Scientist: A leucine in a loop of the target, a nitroreductase domain-containing protein from Bacillales, lies against the strands of our 87-residue minibinder.

The target sequence is: MTKSFYSAVQSRRSIYGINDEKIISDERIHDVVSLVIKHTPTAFNSQTGRVVVLIGDQHKKFWKLVFESVKQGLAEEKIQSTQSRFQGFAGGYGTVLFFEDYSVVEAFQEKFASVEDHFPVWSHQASGMLQYIVWTALEQEGFGASLQHFYPELSEEVKESWGIQEQWKLIAQLPFGNPISSPKEKLIEPVEHRVVIVK

The starting binder is: GITVEELGSEDDNDNIKDLKFTSEKGNILVARIFLDDNGKFKPEEGAVKLFLEKDGKSSIYKLPEPIKTTDVDDVIEELVDLLESLQ

The two are predicted to dock like this:
């Protein structure tokens, strides 16, 4: 199966139409995400990534909290479409939450002061790699998913129940589920100005 | 003629319309069209990005002059005419 990686790269798309049909076991989801985080590189092998997978009621609760947070600053005419969007995510099977542990980031900044300004950047770069690989891996298991960037305020009670520590910074979310829509062909800019080999 | 089809994106955005124009000869013009919140085209620099696929090569195509209408259907018609002229 030497070409399965390139097929996964080519086939991964943002899939917004999802439902909660079970595709694989929760144990398999855990194993897939665990495999990915173990093998995603981090600067200085700092291993700053933290992942919480919410399933069922906790997944739906997250999107309710997002809507309540966003609603406060939302123009009246956008409330219904925004609510429908988050109800769509909540209608999926689960959501992967991506955090970076800033206690680790700051510890490396302190230890390696000459490059201290790089560690927050390297942490976000590592999170981007983790997000892409988890996304691609879950779609290879048969899920549809899309990457989201919302930052609701989470109460201490919620953080405790979800195992979120105070120093963890929420970076992104990946709602996923059984795909019920197909993406259209997308615009891909010419590669000639994006990739150059110099000899 | 020229067939026109709407392309998808990695996000749900009403301010961008991506279109693929295919000629009978198999040449392709891909357009990214930027729209305001009312769905109107604003005739300004950078409001259309064009990519031409011809003879197995893809390249950025720069319009010699900006498109001057606010009507998206007129923009589409000008792009159809452009692809025909590039045959």
């Amino acid at each position: 199966m030497t070409k399965s990686f390139y097929s996964a790269v080519q086939s991964r798309r943002s899939i917004y139409g999802i439902n909660d049909e079970k595709i694989i076991s929760d144990e398999r989801i855990h194993d897939v995400v665990s495999l990915v985080i173990k093998h995603t590189p981090t600067a200085f092998n700092s291993q700053t990534g933290r992942v919480v997978v919410l399933i069922g009621d906790q997944h739906k609760k997250f999107w309710k909290l997002v809507f309540e947070s966003v609603k406060q600053g939302l123009a009246e005419e956008k409330i219904q479409s925004t609510q429908s969007r988050f109800q769509g995510f909540a209608g999926g099977y689960g959501t992967v939450l991506f955090f970076e542990d800033y206690s680790v980031v700051e510890a490396f900044q302190e230890k390696f002061a000459s490059v201290e300004d790089h560690f927050p950047v390297w942490s976000h770069q590592a999170s981007g790699m983790l997000q892409y690989i988890v996304w691609t891996a879950l779609e290879q298991e048969g899920f549809g998913a899309s990457l989201q960037h919302f930052y609701p305020e989470l109460s201490e009670e919620v953080k405790e129940s979800w195992g979120i520590q105070e120093q963890w910074k929420l970076i992104a979310q990946l709602p996923f589920g059984n795909p019920i829509s197909s993406p259209k062909e997308k615009l891909i800019e010419p590669v000639e100005h994006r990739v150059v080999i110099v000899k | 003629g020229i067939t026109v089809e709407e392309l998808g994106s990695e996000d749900d955005n009403d301010n961008i319309k991506d279109l693929k124009f295919t000629s009978e000869k198999g040449n392709i013009l891909v357009a990214r069209i930027f729209l305001d919140d009312n769905g109107k085209f604003k005739p300004e620099e950078g409001a259309v990005k064009l990519f031409l696929e011809k003879d197995g090569k893809s390249s950025i195509y720069k319009l010699p002059e900006p498109i001057k209408t606010t009507d998206v259907d007129d923009v589409i018609e000008e792009l159809v005419d452009l692809l025909e002229s590039l045959q």

Colleague: That is target Leu187, in a stretch from Lys184 to Pro190 that mixes charged and nonpolar side chains. The structures, and every verdict on whether an edit strengthens, weakens or maintains binding, come from computation rather than measurement.

Scientist: Binder Phe51, on the fourth strand, rests against target Leu187, Glu189 and Pro190. What does Phe51 to Glu do?

Colleague: It is predicted to impair binding. The variant has no reliable docked position, so its contacts are unknown. Plausibly, a carboxylate is a poor substitute for a ring that covers nonpolar atoms beside an acidic residue.

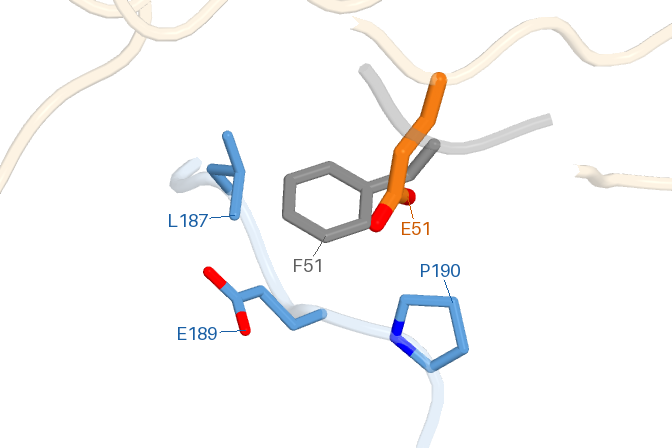
Phe51 to Glu near target Leu187, Glu189 and Pro190, with the old side chain gray, the new one orange and target residues blue. Throughout, dashed lines are the polar contacts of just the one model drawn; the text goes by what most predictions agree on, which may be fewer bonds.

Scientist: On the binder's fifth strand, Ser59 only grazes target Pro190. How about Ser59 to Asp?

Colleague: That is predicted to be harmless, but brings no gain and isn't kept. Asp59 forms a hydrogen bond with target His193, which may only repay the cost of displacing water.

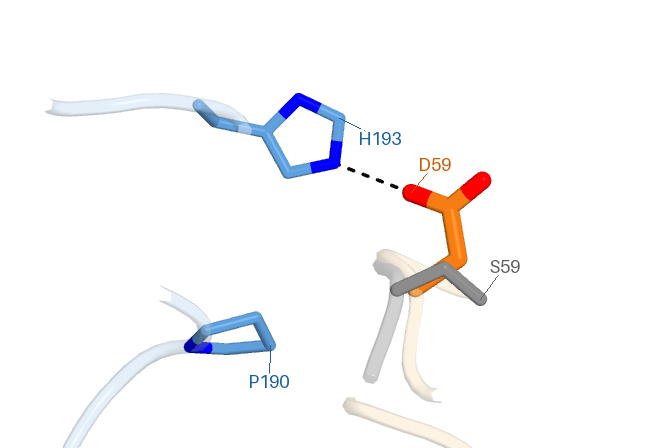
Ser59 to Asp, with target Pro190 and His193.

Scientist: Binder Val30, on the third strand, touches target Leu187. What happens with Val30 to Glu?

Colleague: Predicted binding is about unchanged, so valine stays. Glu30 still touches Leu187 but sits near the like charge of target Glu185. Perhaps the flexible side chains keep that repulsion mild.

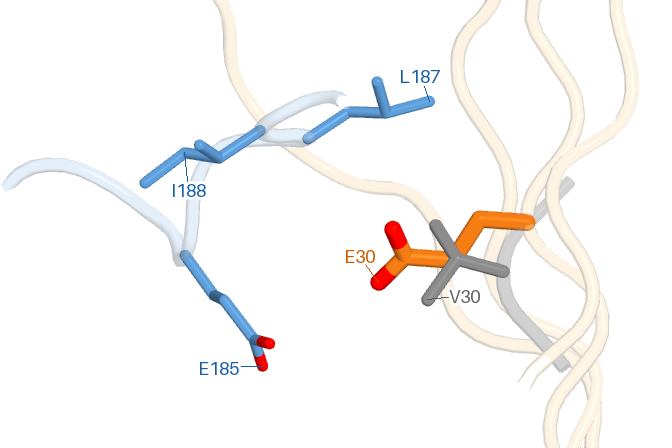
Val30 to Glu, with target Glu185, Leu187 and Ile188.

Scientist: Back to the binder's ring over target Leu187, Glu189 and Pro190. What about Phe51 to Asn?

Colleague: This variant underperforms the starting design in silico, and it cannot be placed on the target with confidence. Asparagine is neutral, which suggests that losing the large nonpolar surface hurts even without an added charge.

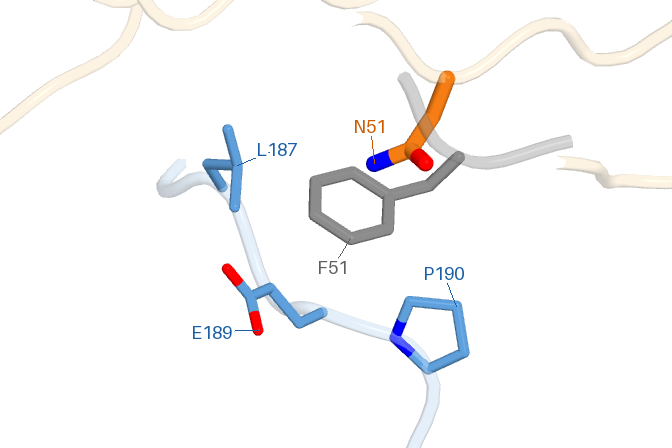
Phe51 to Asn, with target Leu187, Glu189 and Pro190.

Scientist: Glu5, on the binder's first strand, lies near another negative charge, target Glu185. How does Glu5 to Leu fare?

Colleague: It makes no clear difference in silico and is left behind. Leu5 removes the like-charge pairing but only brushes Glu185, so there was probably little repulsion to relieve.

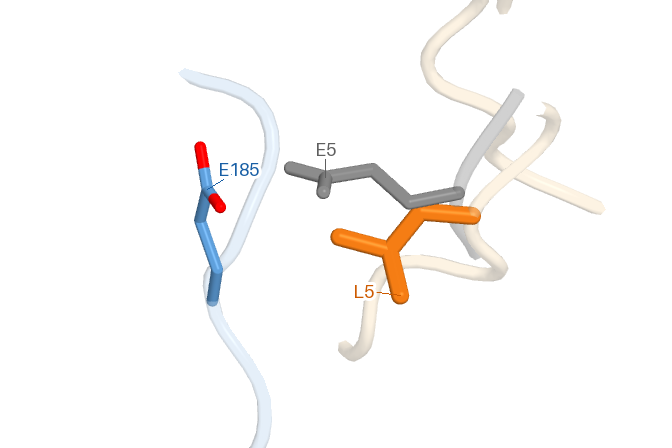
Glu5 to Leu, with target Glu185.

Scientist: Gly8, in a binder loop, shares a backbone-to-backbone hydrogen bond with target Glu185. And Gly8 to Arg?

Colleague: It is predicted to bind far worse, and no dependable arrangement of the complex emerges. My inference is that this close backbone approach needs glycine's small size or its unusual range of backbone angles.

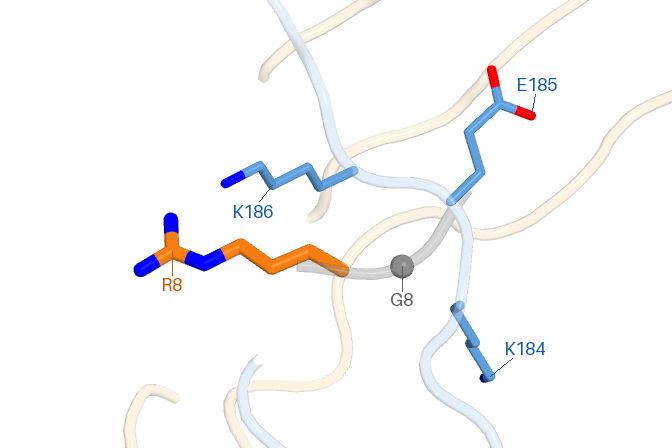
Gly8 to Arg, with target Lys184, Glu185 and Lys186.

Scientist: Binder Ser58, on the fifth strand, sits against target Pro190. What comes of Ser58 to Asp?

Colleague: The edit is predicted to be harmless, and the starting design remains the current lead. Asp58 also meets Pro190, so one small polar residue seems to do much the same job as another.

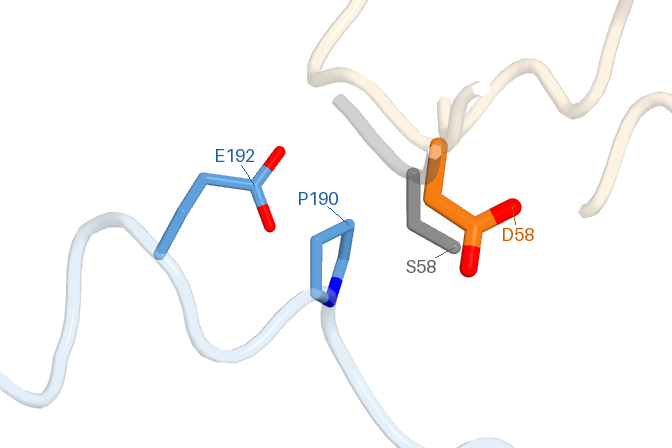
Ser58 to Asp, with target Pro190 and Glu192.

Scientist: For that same serine beside target Pro190, what about Ser58 to Tyr?

Colleague: That is predicted to improve binding greatly, and the variant becomes the current lead. Tyr58 keeps the Pro190 contact and adds a hydrogen bond to the backbone of target Ile188. Aromatic rings pair well with proline, and this one probably also carries its hydroxyl to a spot serine cannot reach.

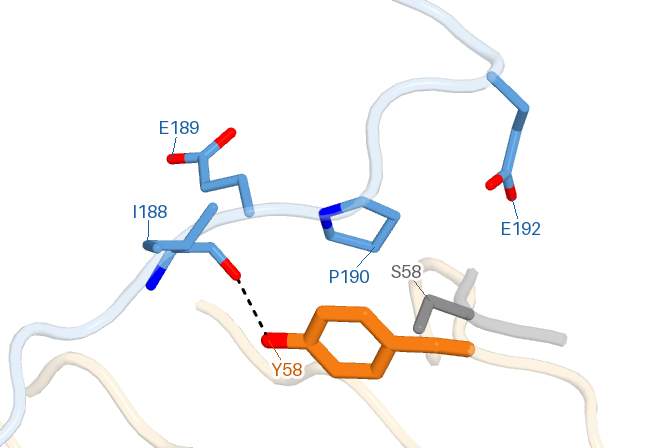
Ser58 to Tyr, with target Ile188, Glu189, Pro190 and Glu192.

Scientist: Glu24, in a binder loop, has no lasting contact with the target. With Tyr58 in place, what does Glu24 to Asp do?

Colleague: It is predicted to be harmful. Asp24 has no lasting target contact either, so the contacts don't explain the loss.

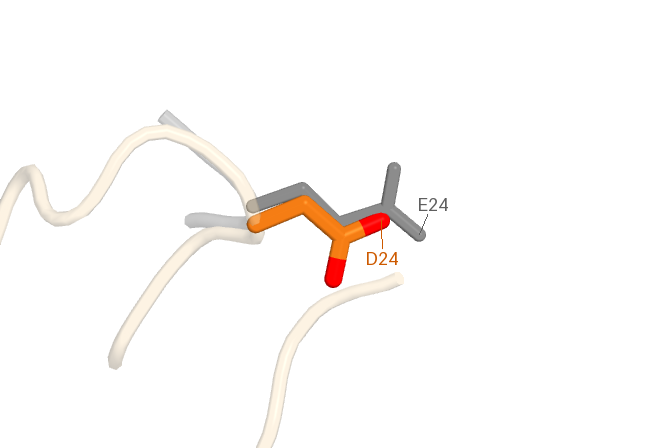
Glu24 to Asp, with no target residue near enough to draw.

Scientist: Binder Phe51 still covers target Leu187, Glu189 and Pro190. How about Phe51 to Leu?

Colleague: The variant underperforms the current lead by a wide margin in silico. Leu51 touches only Glu189. Binder Lys49 loses its salt bridge to Glu189, and Tyr58 its hydrogen bond to target Ile188. New contacts from binder Leu7 to target Lys186 and binder Asp12 to target Tyr16 don't compensate. Being nonpolar apparently isn't enough, and the broad ring may also hold neighboring contacts in register.

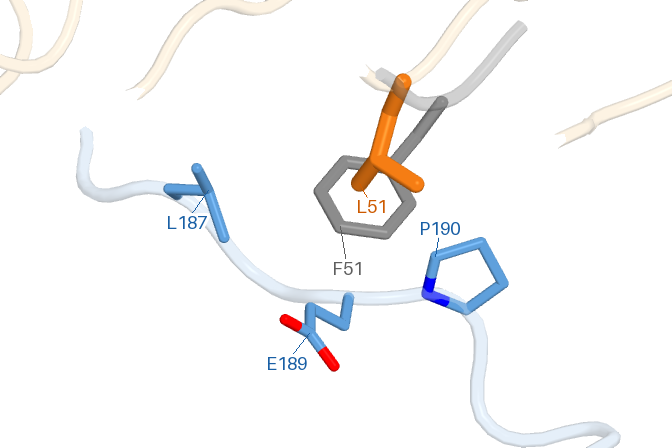
Phe51 to Leu, with target Leu187, Glu189 and Pro190.

Scientist: Asp11, in a binder loop, just skims target Tyr16. What happens with Asp11 to Ile?

Colleague: Predicted binding stays about level, so the current lead stands. Ile11 nestles against target Trp135 and Leu147 and makes backbone hydrogen bonds to target Ser14 and Tyr16. Binder Asp12 also gains one to Tyr16. However, binder Glu10 gives up its backbone bonds to Ser14 and Tyr16, and binder Glu6 loses its salt bridge with target Lys184. The gains and losses may cancel.

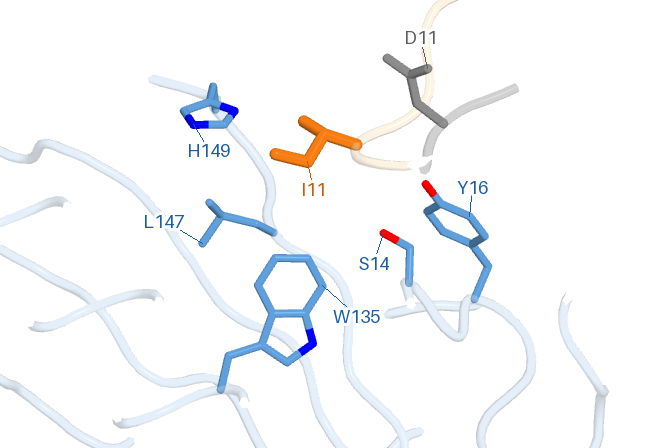
Asp11 to Ile, with target Ser14, Tyr16, Trp135, Leu147 and His149.

Scientist: Binder Tyr58 lies on target Pro190 and bonds to the backbone of Ile188. What about Tyr58 to Ile?

Colleague: That is predicted to impair binding severely. Ile58 still touches Pro190, but the hydrogen bond is gone. Nonpolar contact alone seems unable to replace the ring and its hydroxyl.

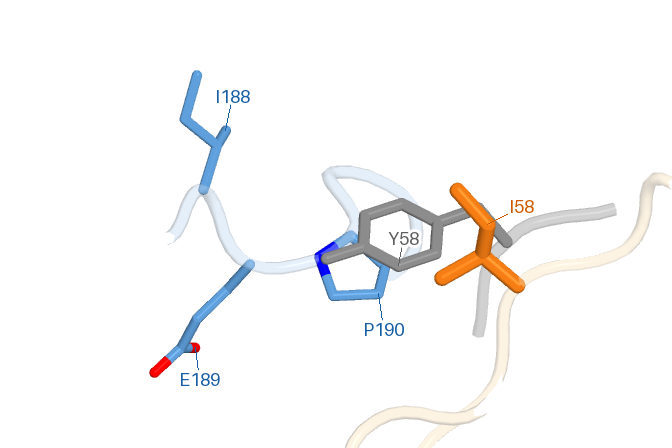
Tyr58 to Ile, with target Ile188, Glu189 and Pro190.

Scientist: Returning to the binder valine against target Leu187, how does Val30 to Lys fare?

Colleague: It is predicted to be helpful, and Lys30 joins Tyr58 in the current lead. Lysine keeps the Leu187 contact and forms a salt bridge with target Glu185, while Tyr58 now also leans on target Ile188. Valine and glutamate both touch Leu187 too, so the positive tip is the likely advantage.

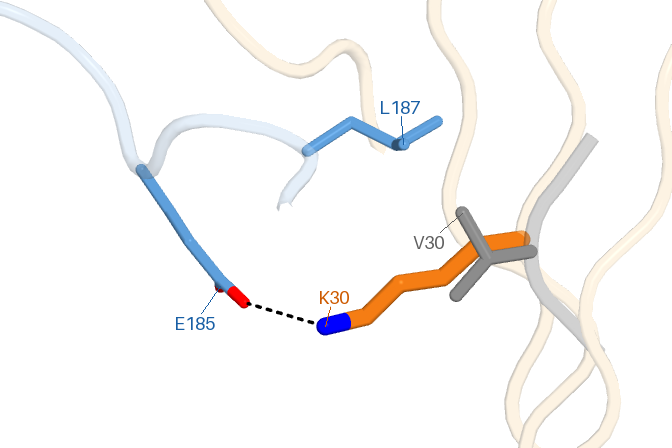
Val30 to Lys, with target Glu185 and Leu187.

Scientist: Binder Leu7, in the loop next to Gly8, contacts target Glu185 and Leu187. And Leu7 to Val?

Colleague: This variant is predicted to bind much worse. Val7 touches Glu185 but no longer reaches Leu187. Binder Glu6 also loses its salt bridge to target Lys184, and binder Glu10 loses hydrogen bonds with target Ser14. Leucine's extra length probably helps seat the whole loop.

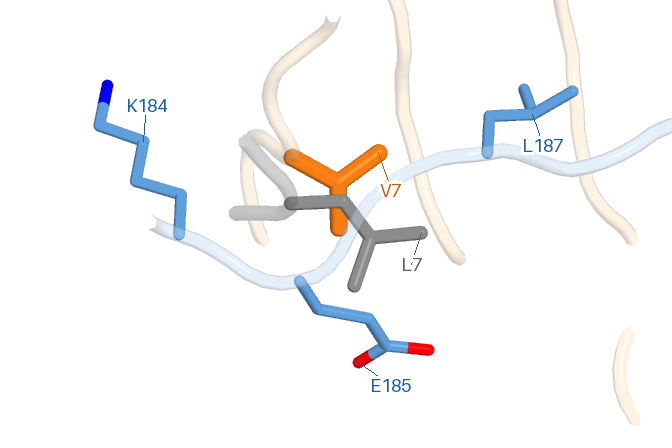
Leu7 to Val, with target Lys184, Glu185 and Leu187.

Scientist: In the current lead, binder Asp11 makes a backbone hydrogen bond to target Tyr16. What does Asp11 to Ile do with Lys30 present?

Colleague: Here it outperforms the current lead in silico and is carried forward. Ile11 again meets target Trp135 and Leu147 and takes over Glu10's backbone bonds to target Ser14 and Tyr16. This time binder Glu6 keeps its salt bridge, and binder Asp37 gains a backbone hydrogen bond to target Lys78. The nonpolar packing may pay off because less is sacrificed, though the contacts don't show how Lys30 would bring that about.

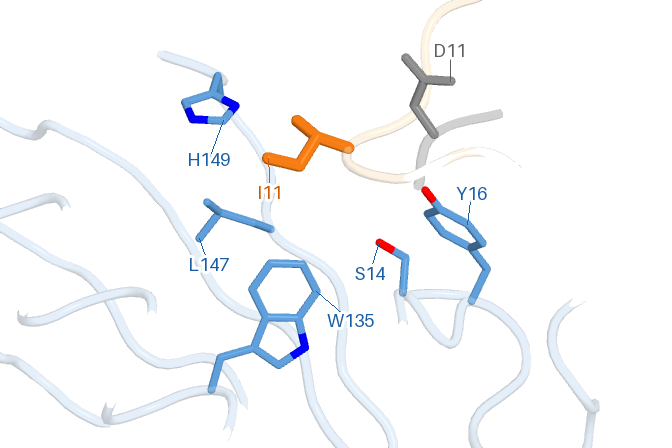
Asp11 to Ile, shown among target Ser14, Tyr16, Trp135, Leu147 and His149.

Scientist: Binder Tyr58 now spans target Ile188, Glu189 and Pro190, still bonded to the Ile188 backbone. What comes of Tyr58 to Asp?

Colleague: The edit is predicted to be harmful. Asp58 retains only the Pro190 contact, and binder Ile11 loses its backbone bond to target Ser14. Like serine, aspartate is probably too short to do tyrosine's job.

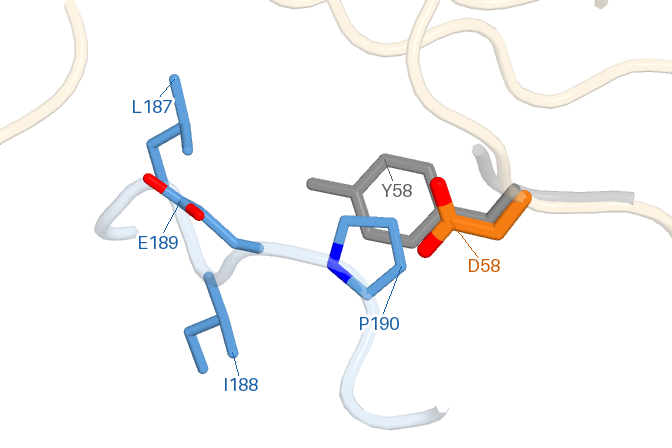
Tyr58 to Asp, with target Leu187, Ile188, Glu189 and Pro190.

Scientist: Which design comes out best overall?

Colleague: The one combining Ser58 to Tyr, Val30 to Lys and Asp11 to Ile. It is predicted to bind far better than the start, and its interface is modelled with confidence.

Its sequence is: GITVEELGSEIDNDNIKDLKFTSEKGNILKARIFLDDNGKFKPEEGAVKLFLEKDGKYSIYKLPEPIKTTDVDDVIEELVDLLESLQ

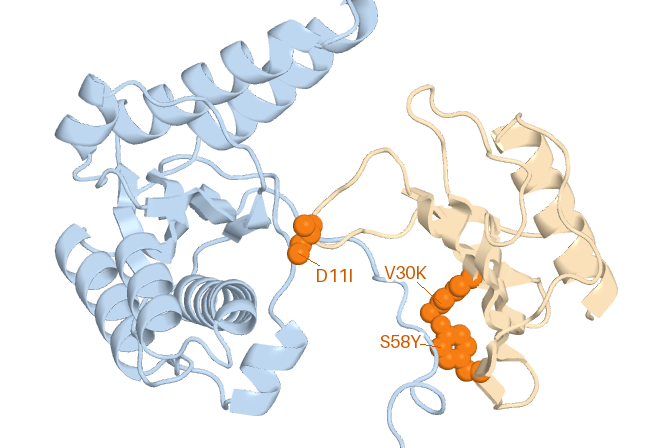
The whole final complex, with the target pale blue, the binder pale orange and the side chains that differ from the start as orange spheres.

Scientist: So what does this target want from a binder?

Colleague: The predictions favor covering the target loop from Leu187 to Pro190, using phenylalanine at binder position 51, leucine at 7, and tyrosine at 58 to reach the Ile188 backbone. They favor glycine at 8 for the backbone pairing with target Glu185. Complementary charges surround this patch in the model: binder Lys20 and Lys30 meet target Glu185, binder Arg32 and Lys49 meet target Glu189, and binder Glu6 meets target Lys184. Of those charges, only Lys30 is tested by an edit.

At the other patch, binder Glu10, also unedited, pairs with target Arg12, Arg13 and Lys186. Isoleucine at binder position 11 suits target Trp135 and Leu147, though its predicted benefit appears only alongside Lys30.

The predictions argue against giving up either aromatic ring, shortening Leu7, putting arginine at 8 or, for unclear reasons, aspartate at 24. They are indifferent to the edits tried at binder positions 5 and 59, so an extra hydrogen bond or one less like charge need not improve a design.